Designing a nanobody against a Uma2 family endonuclease

The surface covered by this nanobody was a largely hydrophobic patch of strands, loops and part of a helix on a Uma2 family endonuclease from Cytophagales. All structures and outcomes described here were computed, and none was tested in the laboratory.

Target sequence: MRVPDVAWIHIERWNALSHDEKESFPHMAPDFVIELKSKTDNLAYLQRKMTKWIKNGVRLAWLVCPDSQTTYIYEPGKPQLAKHFDETLSGGEVLIGFSTRLSDILEY

Starting nanobody sequence: QVQLQESGGGLVQAGGSLRLSCAASGNTSGIIFYGWYRQAPGKEREFVAGINAGSTTYADSVKGRFTISRDNAKNTVYLQMNSLKPEDTAVYYCAALSLSSQAIYWGQGTQVTVSS

Backbone model:
């Protein structure tokens, strides 16, 4: 079983850091994280992982669960939201302009 | 991994047109959204236009002037920019959201300069 470990930093934020800042932030948190839950993954474990990423500075995190057709959305300072795939999923401040229903673009 | 390469930027007079291209390569099958973003010097990146399987979305400042489209056979997304204004001057970035790779990918950017 492979746990998705996608962690990306926006290239613009990285390139804007000075040499000293890059040496001081070797573990800079990514702006946005997606985890895709498999049928064998433990939901509560993944939810704790998403909360930990937010605590570590991630600005938006999605836990996408095809088996329940639900996306859990995590943002700093806000409670977790749950949206069914038929509801509109938004990219918030990180992916401004993304707004769609996952049911319109996924086949499950 | 997905790689994005923008092209088509340049210098153009106000009222002119440009077409930007964003060629995607690598593992592109899981991409659910492409977007164009732009960043003027000293400003934050802002949304311009986005496209997914069912719809397109535009920032208010570009509605009616810009058109996003895609060619799935070429894995390429286009931004047709008409009636360009000096305030459209920026570096334009292509972004792709891949659900299967669980990541957002960004291109290196292409400069668009609109002279008065």
């Amino acid at each position: 079983m492979r746990v998705p470990d996608v962690a990306w930093i926006h290239i613009e934020r990285w390139n804007a850091l000075s040499h000293d800042e890059k040496e001081s932030f070797p573990h800079m948190a990514p702006d946005f994280v997606i985890e895709l839950k498999s049928k064998t993954d433990n939901l509560a474990y993944l939810q704790r992982k998403m909360t930990k990423w937010i605590k570590n500075g991630v600005r938006l995190a999605w836990l996408v669960c095809p088996d329940s057709q639900t996306t859990y959305i995590y943002e700093p300072g806000k409670p977790q939201l749950a949206k069914h795939f038929d509801e509109t999923l938004s990219g918030g401040e990180v992916l401004i302009g993304f707004s769609t229903r996952l049911s319109d673009i996924l086949e499950y | 991994q997905v790689q994005l390469q923008e092209s088509g930027g340049g210098l153009v007079q106000a009222g002119g047109s440009l077409r930007l291209s964003c060629a995607a390569s690598g593992n592109t099958s899981g991409i659910i959204f492409y977007g164009w973003y732009r960043q003027a010097p000293g400003k934050e990146r802002e949304f311009v236009a986005g496209i997914n399987a069912g719809s397109t979305t535009y920032a208010d400042s570009v509605k009616g002037r810009f058109t996003i489209s895609r060619d799935n056979a070429k894995n390429t997304v286009y931004l047709q920019m008409n009636s360009l204004k000096p305030e459209d001057t920026a570096v334009y970035y292509c972004a792709a959201l891949s659900l299967s790779s669980q990541a957002i990918y960004w291109g290196q950017g292409t400069q668009v300069t609109v002279s008065s």

Residues are numbered sequentially along each chain, without an antibody numbering scheme. In the starting model, the binder's Ile32 and Phe33 in CDR1 lay against target Phe98, while its framework residues Tyr37 and Phe47 covered target Ile96. From CDR3, binder Leu97 reached a cluster that included target Phe32, Ile34, Leu95 and Phe98. All substitutions were in the binder, and each design was built from and compared with the best so far, called the reference.

Design 1. Q102G and A103G removed two CDR3 side chains: Gln102 had rested on target Ile34, Glu35 and Leu36, and Ala103 on target Trp8. The result was a better predicted binder and became the reference. In a shifted pose, Gly102 formed a backbone-to-backbone hydrogen bond with target Ile34, Gly103 made only light contact, and binder Asn52 bonded to the backbone of target Ser99. Small, flexible glycines may have let the loop approach the target strand, although neither substitution was tested alone.

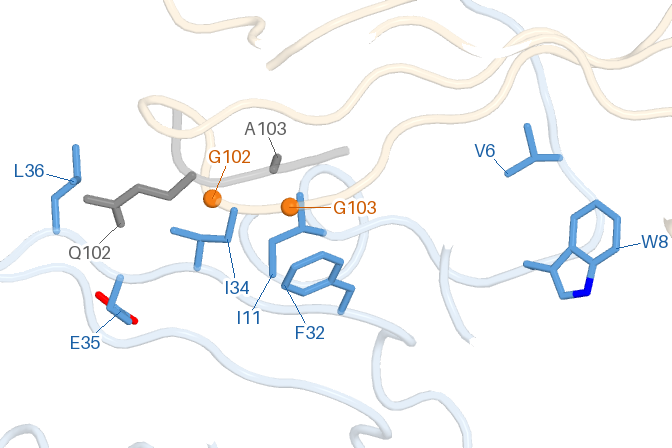
Q102G and A103G near target Trp8, Phe32 and Ile34, with old side chains in gray, new ones in orange and target residues in blue. Only one of the repeated predictions is pictured each time, with dashes for its possible hydrogen bonds; the description keeps to bonds found in a majority of the models.

Design 2. N52R and G103K placed positive charges in CDR2 and CDR3. Asn52 had bonded to the backbone of target Ser99, and Gly103 had grazed target Phe32 and Ile34. The pair was predicted to be damaging and was dropped. Arg52 kept the bond and Lys103 reached target Phe25, but binder Leu97 lost target Ile34. Accommodating the long side chains may have disturbed the central packing.

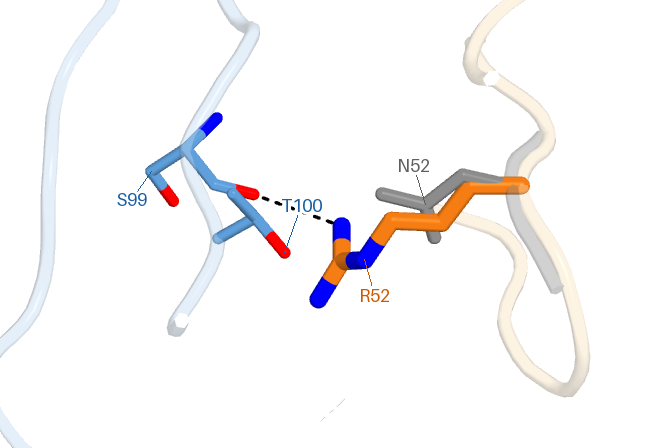
N52R beside target Ser99 and Thr100.

Design 3. F33Y was combined with A53P and S55G in CDR2. Phe33 had covered target Leu95, Gly97 and Phe98, whereas Ala53 and Ser55 had no stable partner in the reference. The substitutions were predicted to be tolerated, with no clear gain, and were not kept. Tyr33 retained target Leu95 and Phe98, and Pro53 met target Trp8 and Ile105, but binder Ile32 lost target Phe98. Gains and losses may have cancelled.

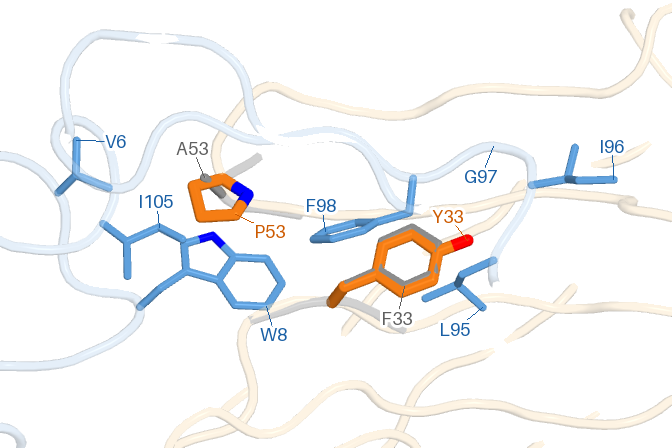
F33Y and A53P with target Trp8, Leu95, Phe98 and Ile105.

Design 4. N52Q, A53P and T57N all fell in CDR2. Asn52 had bonded to target Ser99, Ala53 had lacked a lasting contact, and Thr57 had brushed target Gly97. Together they were predicted to stabilize the complex, and this design became the reference. Gln52 kept the bond to the target backbone and also lay against target Phe98, Pro53 met target Ile105, and Asn57 bonded to the backbone of target Gly97. Amide side chains suit exposed peptide groups, which probably helped along this loop.

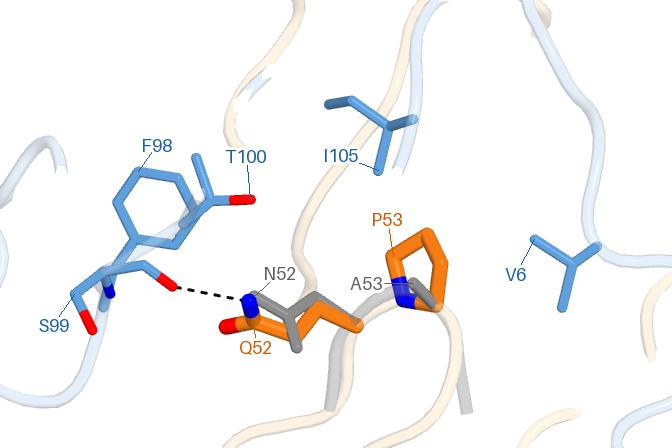
N52Q and A53P near target Phe98, Ser99 and Ile105.

Design 5. I32Y and F33A in CDR1 came with S101G in CDR3. Ile32 had touched target Phe98 and Ile105, Phe33 had covered target Leu95, Gly97 and Phe98, and Ser101 had no regular partner. This was a far poorer predicted binder and was discarded. It could not be placed reliably on the target, so its contacts are unknown. Losing the ring at position 33 while enlarging its neighbour plausibly spoiled the hydrophobic fit.

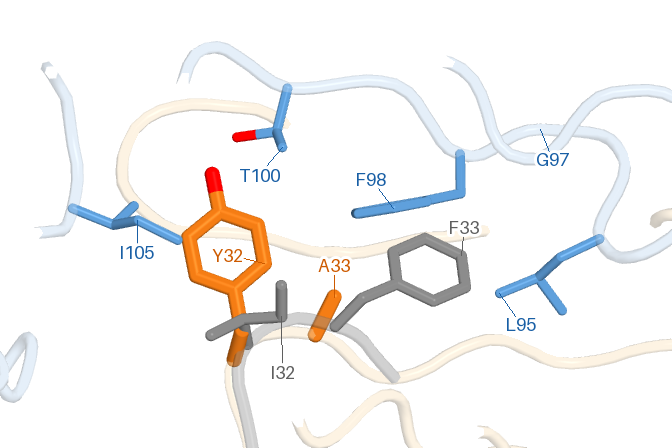
I32Y and F33A, overlaid on the reference pose, with target Leu95, Phe98 and Ile105.

Design 6. N57T, G102T and G103V introduced three branched side chains. Asn57 had bonded to target Gly97 and Gly102 to target Ile34, while Gly103 had skimmed the same target strand. The set was predicted to be severely damaging, and the reference stood. Both bonds disappeared, Thr102 lay on target Val33, and Val103 found no steady partner. Branching close to the backbone may have kept CDR3 from fitting along the strand.

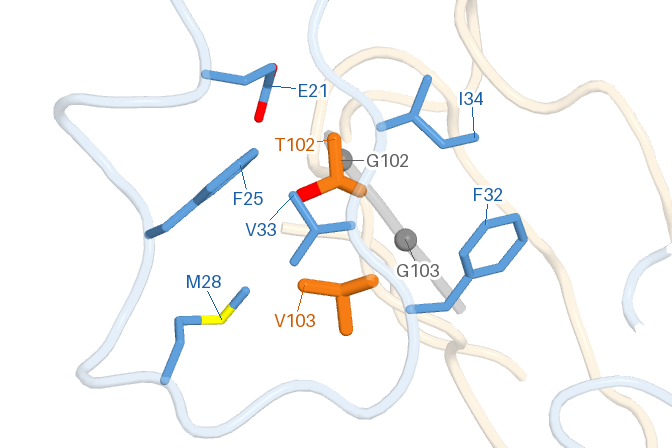
G102T and G103V near target Phe32, Val33 and Ile34.

Design 7. G30Y, P53S and S98I changed one residue in each CDR. Gly30 had made no consistent contact, Pro53 had rested on target Ile105, and Ser98 had grazed target Ile34. They were predicted to destabilize the complex and were not retained. The larger side chains added no real packing, and Ser53 lost the proline's contact. Binder Ile104 gained a backbone bond with target Phe32, but Gly102 lost its own with target Ile34, possibly a poor exchange.

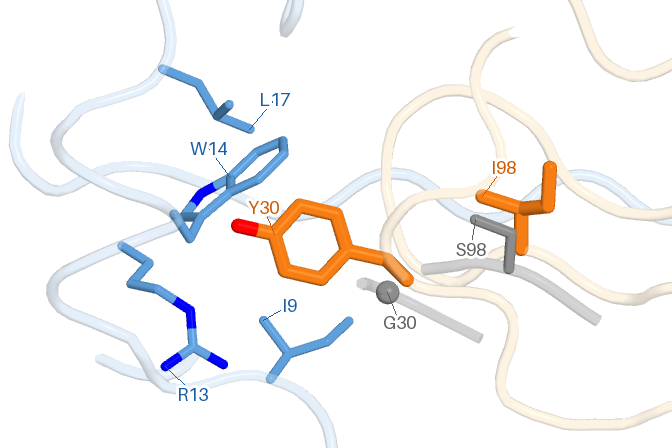
G30Y and S98I with target Ile9, Arg13, Trp14 and Leu17.

Design 8. N27L and N57A replaced two asparagines: Asn27 in CDR1, which had no settled contact, and Asn57, which had bonded to target Gly97. A poorer predicted binder resulted, leaving the reference unchanged. Leu27 did not engage the target, and Ala57 only brushed target Gly97. The missing hydrogen bond is the likeliest cause, though not an isolated one.

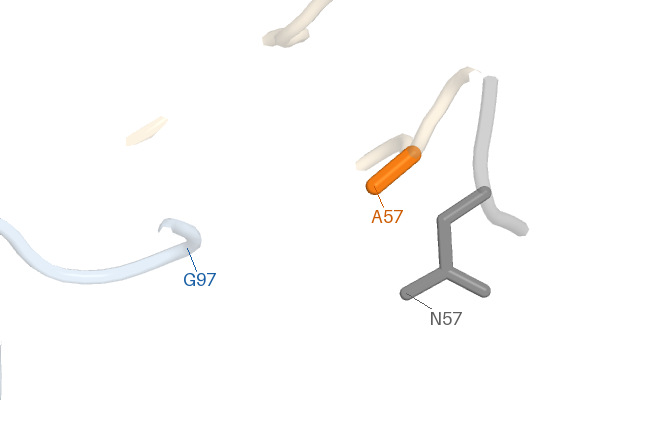
N57A beside target Gly97.

Design 9. S29Y enlarged a CDR1 serine that had no stable contact with the target. It was predicted to be tolerated, performing about as well as the reference, and was not carried forward. Tyr29 lay against target Ile9 and Arg13 and bonded to the backbone of target His10. These added contacts do not explain the lack of gain.

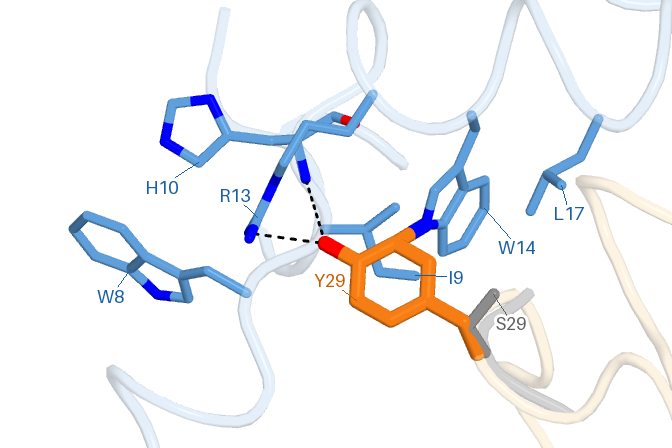
S29Y with target Ile9, His10 and Arg13.

Design 10. L99I, S100T and G102Y altered CDR3. Leu99 had leaned on target Ile34, Gly102 had bonded to that residue's backbone, and Ser100 had no firm contact. The combination was predicted to be damaging and was set aside. Ile99 kept its packing and Thr100 remained unengaged, but Tyr102 lost the bond and only skimmed the target. There was probably too little room for a ring with the two backbones paired.

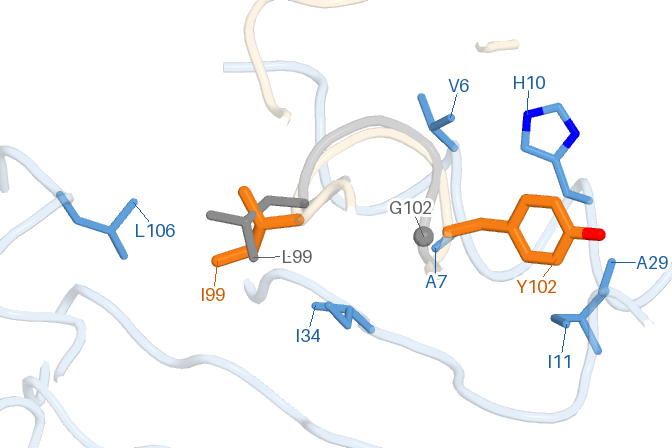
G102Y and L99I near target Val6, Ile34 and Leu106.

Design 11. S29D and F33N made CDR1 more polar. Ser29 had lacked a steady partner, while Phe33 had spanned target Leu95, Gly97 and Phe98. The pair was predicted to destabilize the complex greatly and was rejected. Asp29 made no lasting contact, Asn33 kept only target Phe98, and binder Ile32 and Gln52 both lost that residue. Gln52 also lost its hydrogen bond, suggesting that the ring at position 33 had helped position the surrounding interface.

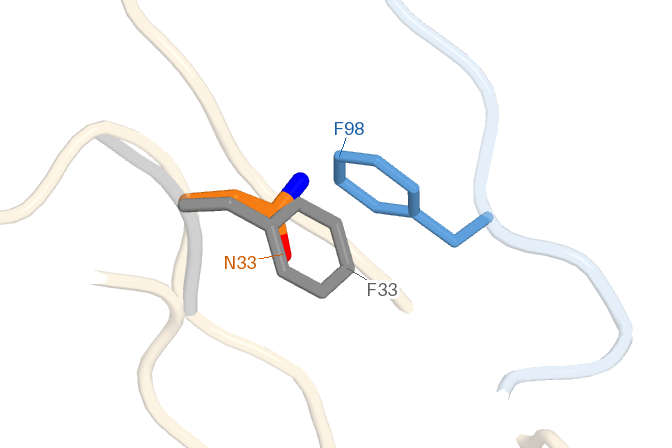
F33N beside target Phe98.

Design 12. S101Y, G102S and G103A enlarged three consecutive CDR3 residues. Ser101 had been unengaged, Gly102 had bonded to target Ile34, and Gly103 had lightly touched the strand. This design was a poorer predicted binder and was not adopted. Tyr101 grazed target Leu17. Ser102 touched target Ile34 and bonded to its backbone, but the backbone-to-backbone pairing was gone, as was the packing of binder Leu97 on that residue. Even small side chains may have displaced the loop.

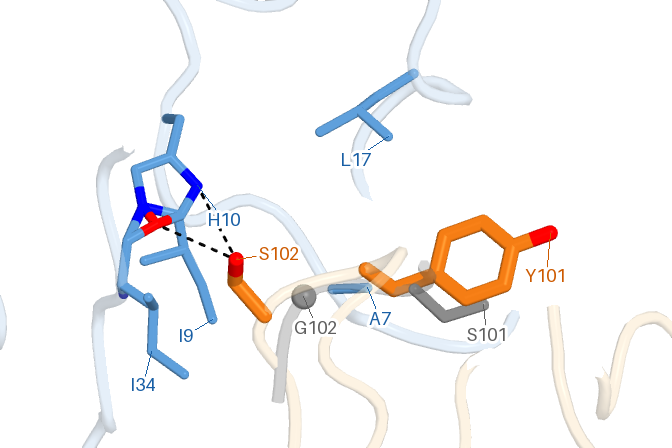
G102S and S101Y with target Ile9, Leu17 and Ile34.

Design 13. G30D, G54A and G102D replaced a glycine in each CDR. Only Gly102 had held a steady contact, its bond with target Ile34. The substitutions were predicted to be damaging and were dropped. Asp102 lost the bond and merely brushed target Ile9 and Phe32, while binder Pro53 left target Ile105. A carboxylate is costly to remove from water and was probably ill suited to this nonpolar surface.

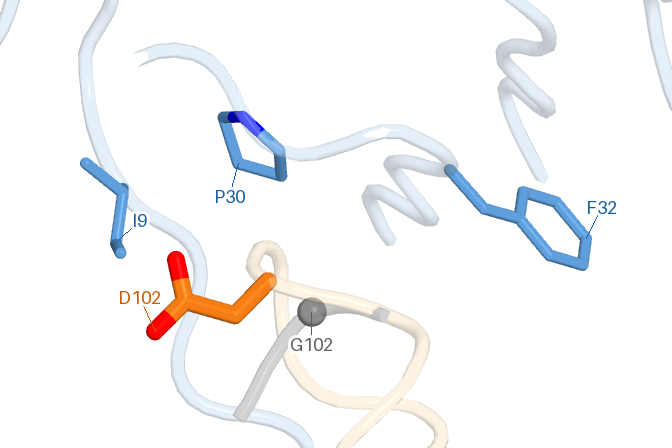
G102D near target Ile9, Pro30 and Phe32.

Design 14. I104M lengthened a CDR3 side chain that had rested on target Phe32 and Leu95. It gave a poorer predicted binder, so isoleucine stayed. Met104 kept both contacts, added target Asp31 and Val94, and formed a backbone-to-backbone bond with target Phe32. The contacts do not account for the outcome, though ordering a flexible methionine may have carried a cost.

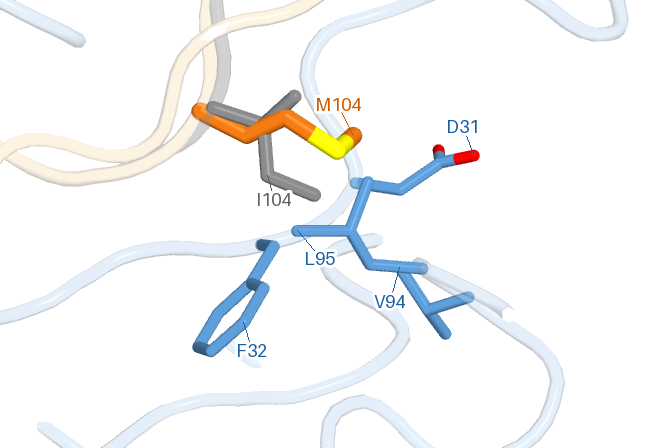
I104M among target Asp31, Phe32, Val94 and Leu95.

Design 15. I104L exchanged the same isoleucine, lying on target Phe32 and Leu95, for its isomer. The substitution was predicted to be highly advantageous, and the design became the reference. Leu104 kept both contacts and added a backbone-to-backbone bond with target Phe32. Since methionine also made that bond, it cannot be the whole explanation. Leucine branches farther from the backbone than isoleucine and is less flexible than methionine, so it may have combined easy pairing with snug packing.

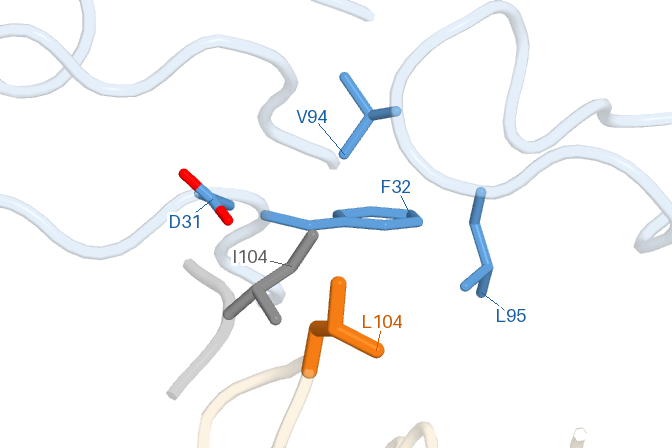
I104L among target Asp31, Phe32, Val94 and Leu95.

Design 16. N27Y and G30N in CDR1 accompanied G102T. Asn27 and Gly30 had no persistent contacts, and Gly102 had bonded to target Ile34. The outcome was a much poorer predicted binder, which was discarded. The new CDR1 residues stayed unengaged, while Thr102 lost the bond and made only glancing contacts, including target Val6 and Phe32. As in design 6, threonine seemed to obstruct backbone pairing, although it was never tested alone.

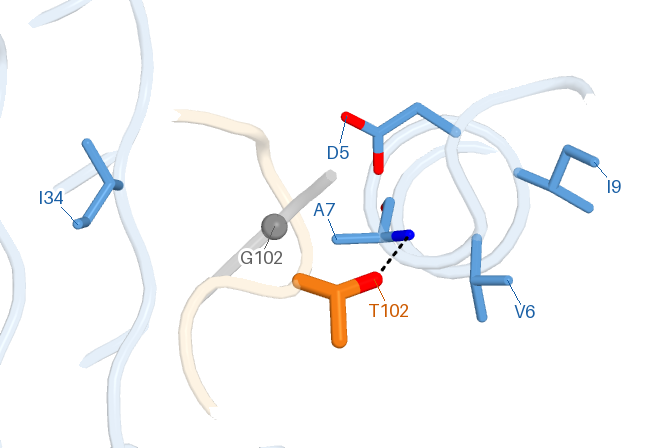
G102T near target Asp5, Val6 and Ile34.

Design 17. G30Y, F33I and G103S were made together. Gly30 had lacked a partner, Phe33 had covered target Leu95, Gly97 and Phe98, and Gly103 had skimmed target Phe32, Val33 and Ile34. They were predicted to destabilize the complex severely and were not kept. No reliable binding arrangement emerged. Isoleucine is hydrophobic but may be unable to replace a flat ring, and the loss of two glycines could also have contributed.

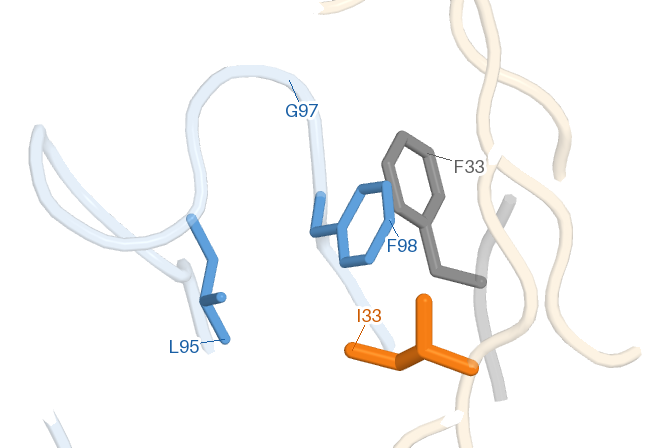
F33I with target Leu95, Gly97 and Phe98.

Design 18. F33Y alone added a hydroxyl to the ring that had covered target Leu95, Gly97 and Phe98. It was predicted to be tolerated, with essentially no change, and the reference was retained. Tyr33 kept target Leu95 and Phe98 but not Gly97, and binder Trp106 gained contact with target Leu95. In agreement with design 3, the aromatic ring appeared to be the important feature.

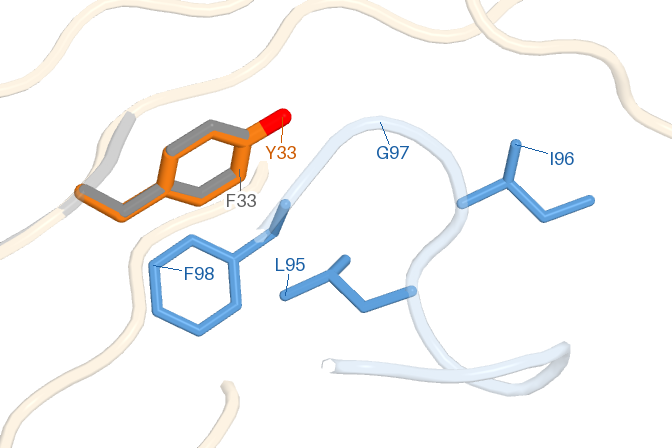
F33Y with target Leu95, Ile96, Gly97 and Phe98.

The best overall was design 15, a far better predicted binder than the starting nanobody, with a confidently modelled interface. It carried N52Q, A53P, T57N, Q102G, A103G and I104L.

Final sequence: QVQLQESGGGLVQAGGSLRLSCAASGNTSGIIFYGWYRQAPGKEREFVAGIQPGSTNYADSVKGRFTISRDNAKNTVYLQMNSLKPEDTAVYYCAALSLSSGGLYWGQGTQVTVSS

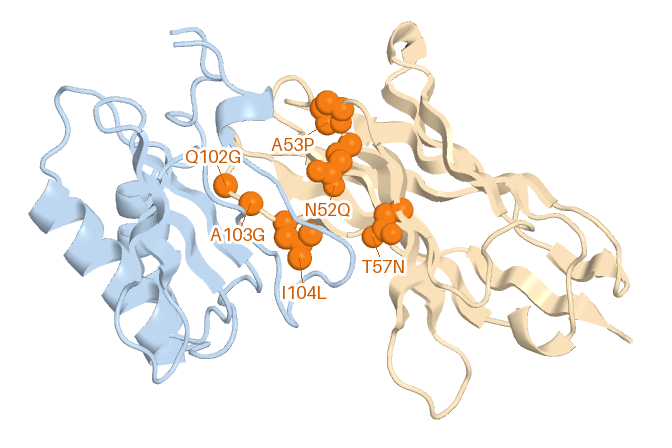
The final complex, with the target in pale blue, the binder in pale orange and the side chains that differ from the start as orange spheres.

The predictions favored a hydrophobic centre bordered by hydrogen bonds to the target's backbone. Binder Ile32, Phe33, Leu97 and Leu99, with framework Tyr37 and Phe47, covered the patch around target Ile34, Leu95, Ile96 and Phe98. At binder position 33, phenylalanine and tyrosine served about equally, whereas every design without an aromatic ring there fared far worse, always alongside other substitutions. In CDR2, the amides Gln52 and Asn57 bonded to the backbone of target Ser99 and Gly97; Pro53 arrived with them and had no separately demonstrated benefit.

In CDR3, the predictions favored glycines at 102 and 103 and leucine at 104, with Gly102 and Leu104 pairing with the backbone of target Ile34 and Phe32. Leucine at 104 was the only benefit traced to a single substitution. The predictions argued against methionine there and, less directly, against adding side chains at 102 or 103 or removing the amide at 57. Extra contacts alone, whether at the rim or near the centre, were no assurance of a better predicted binder.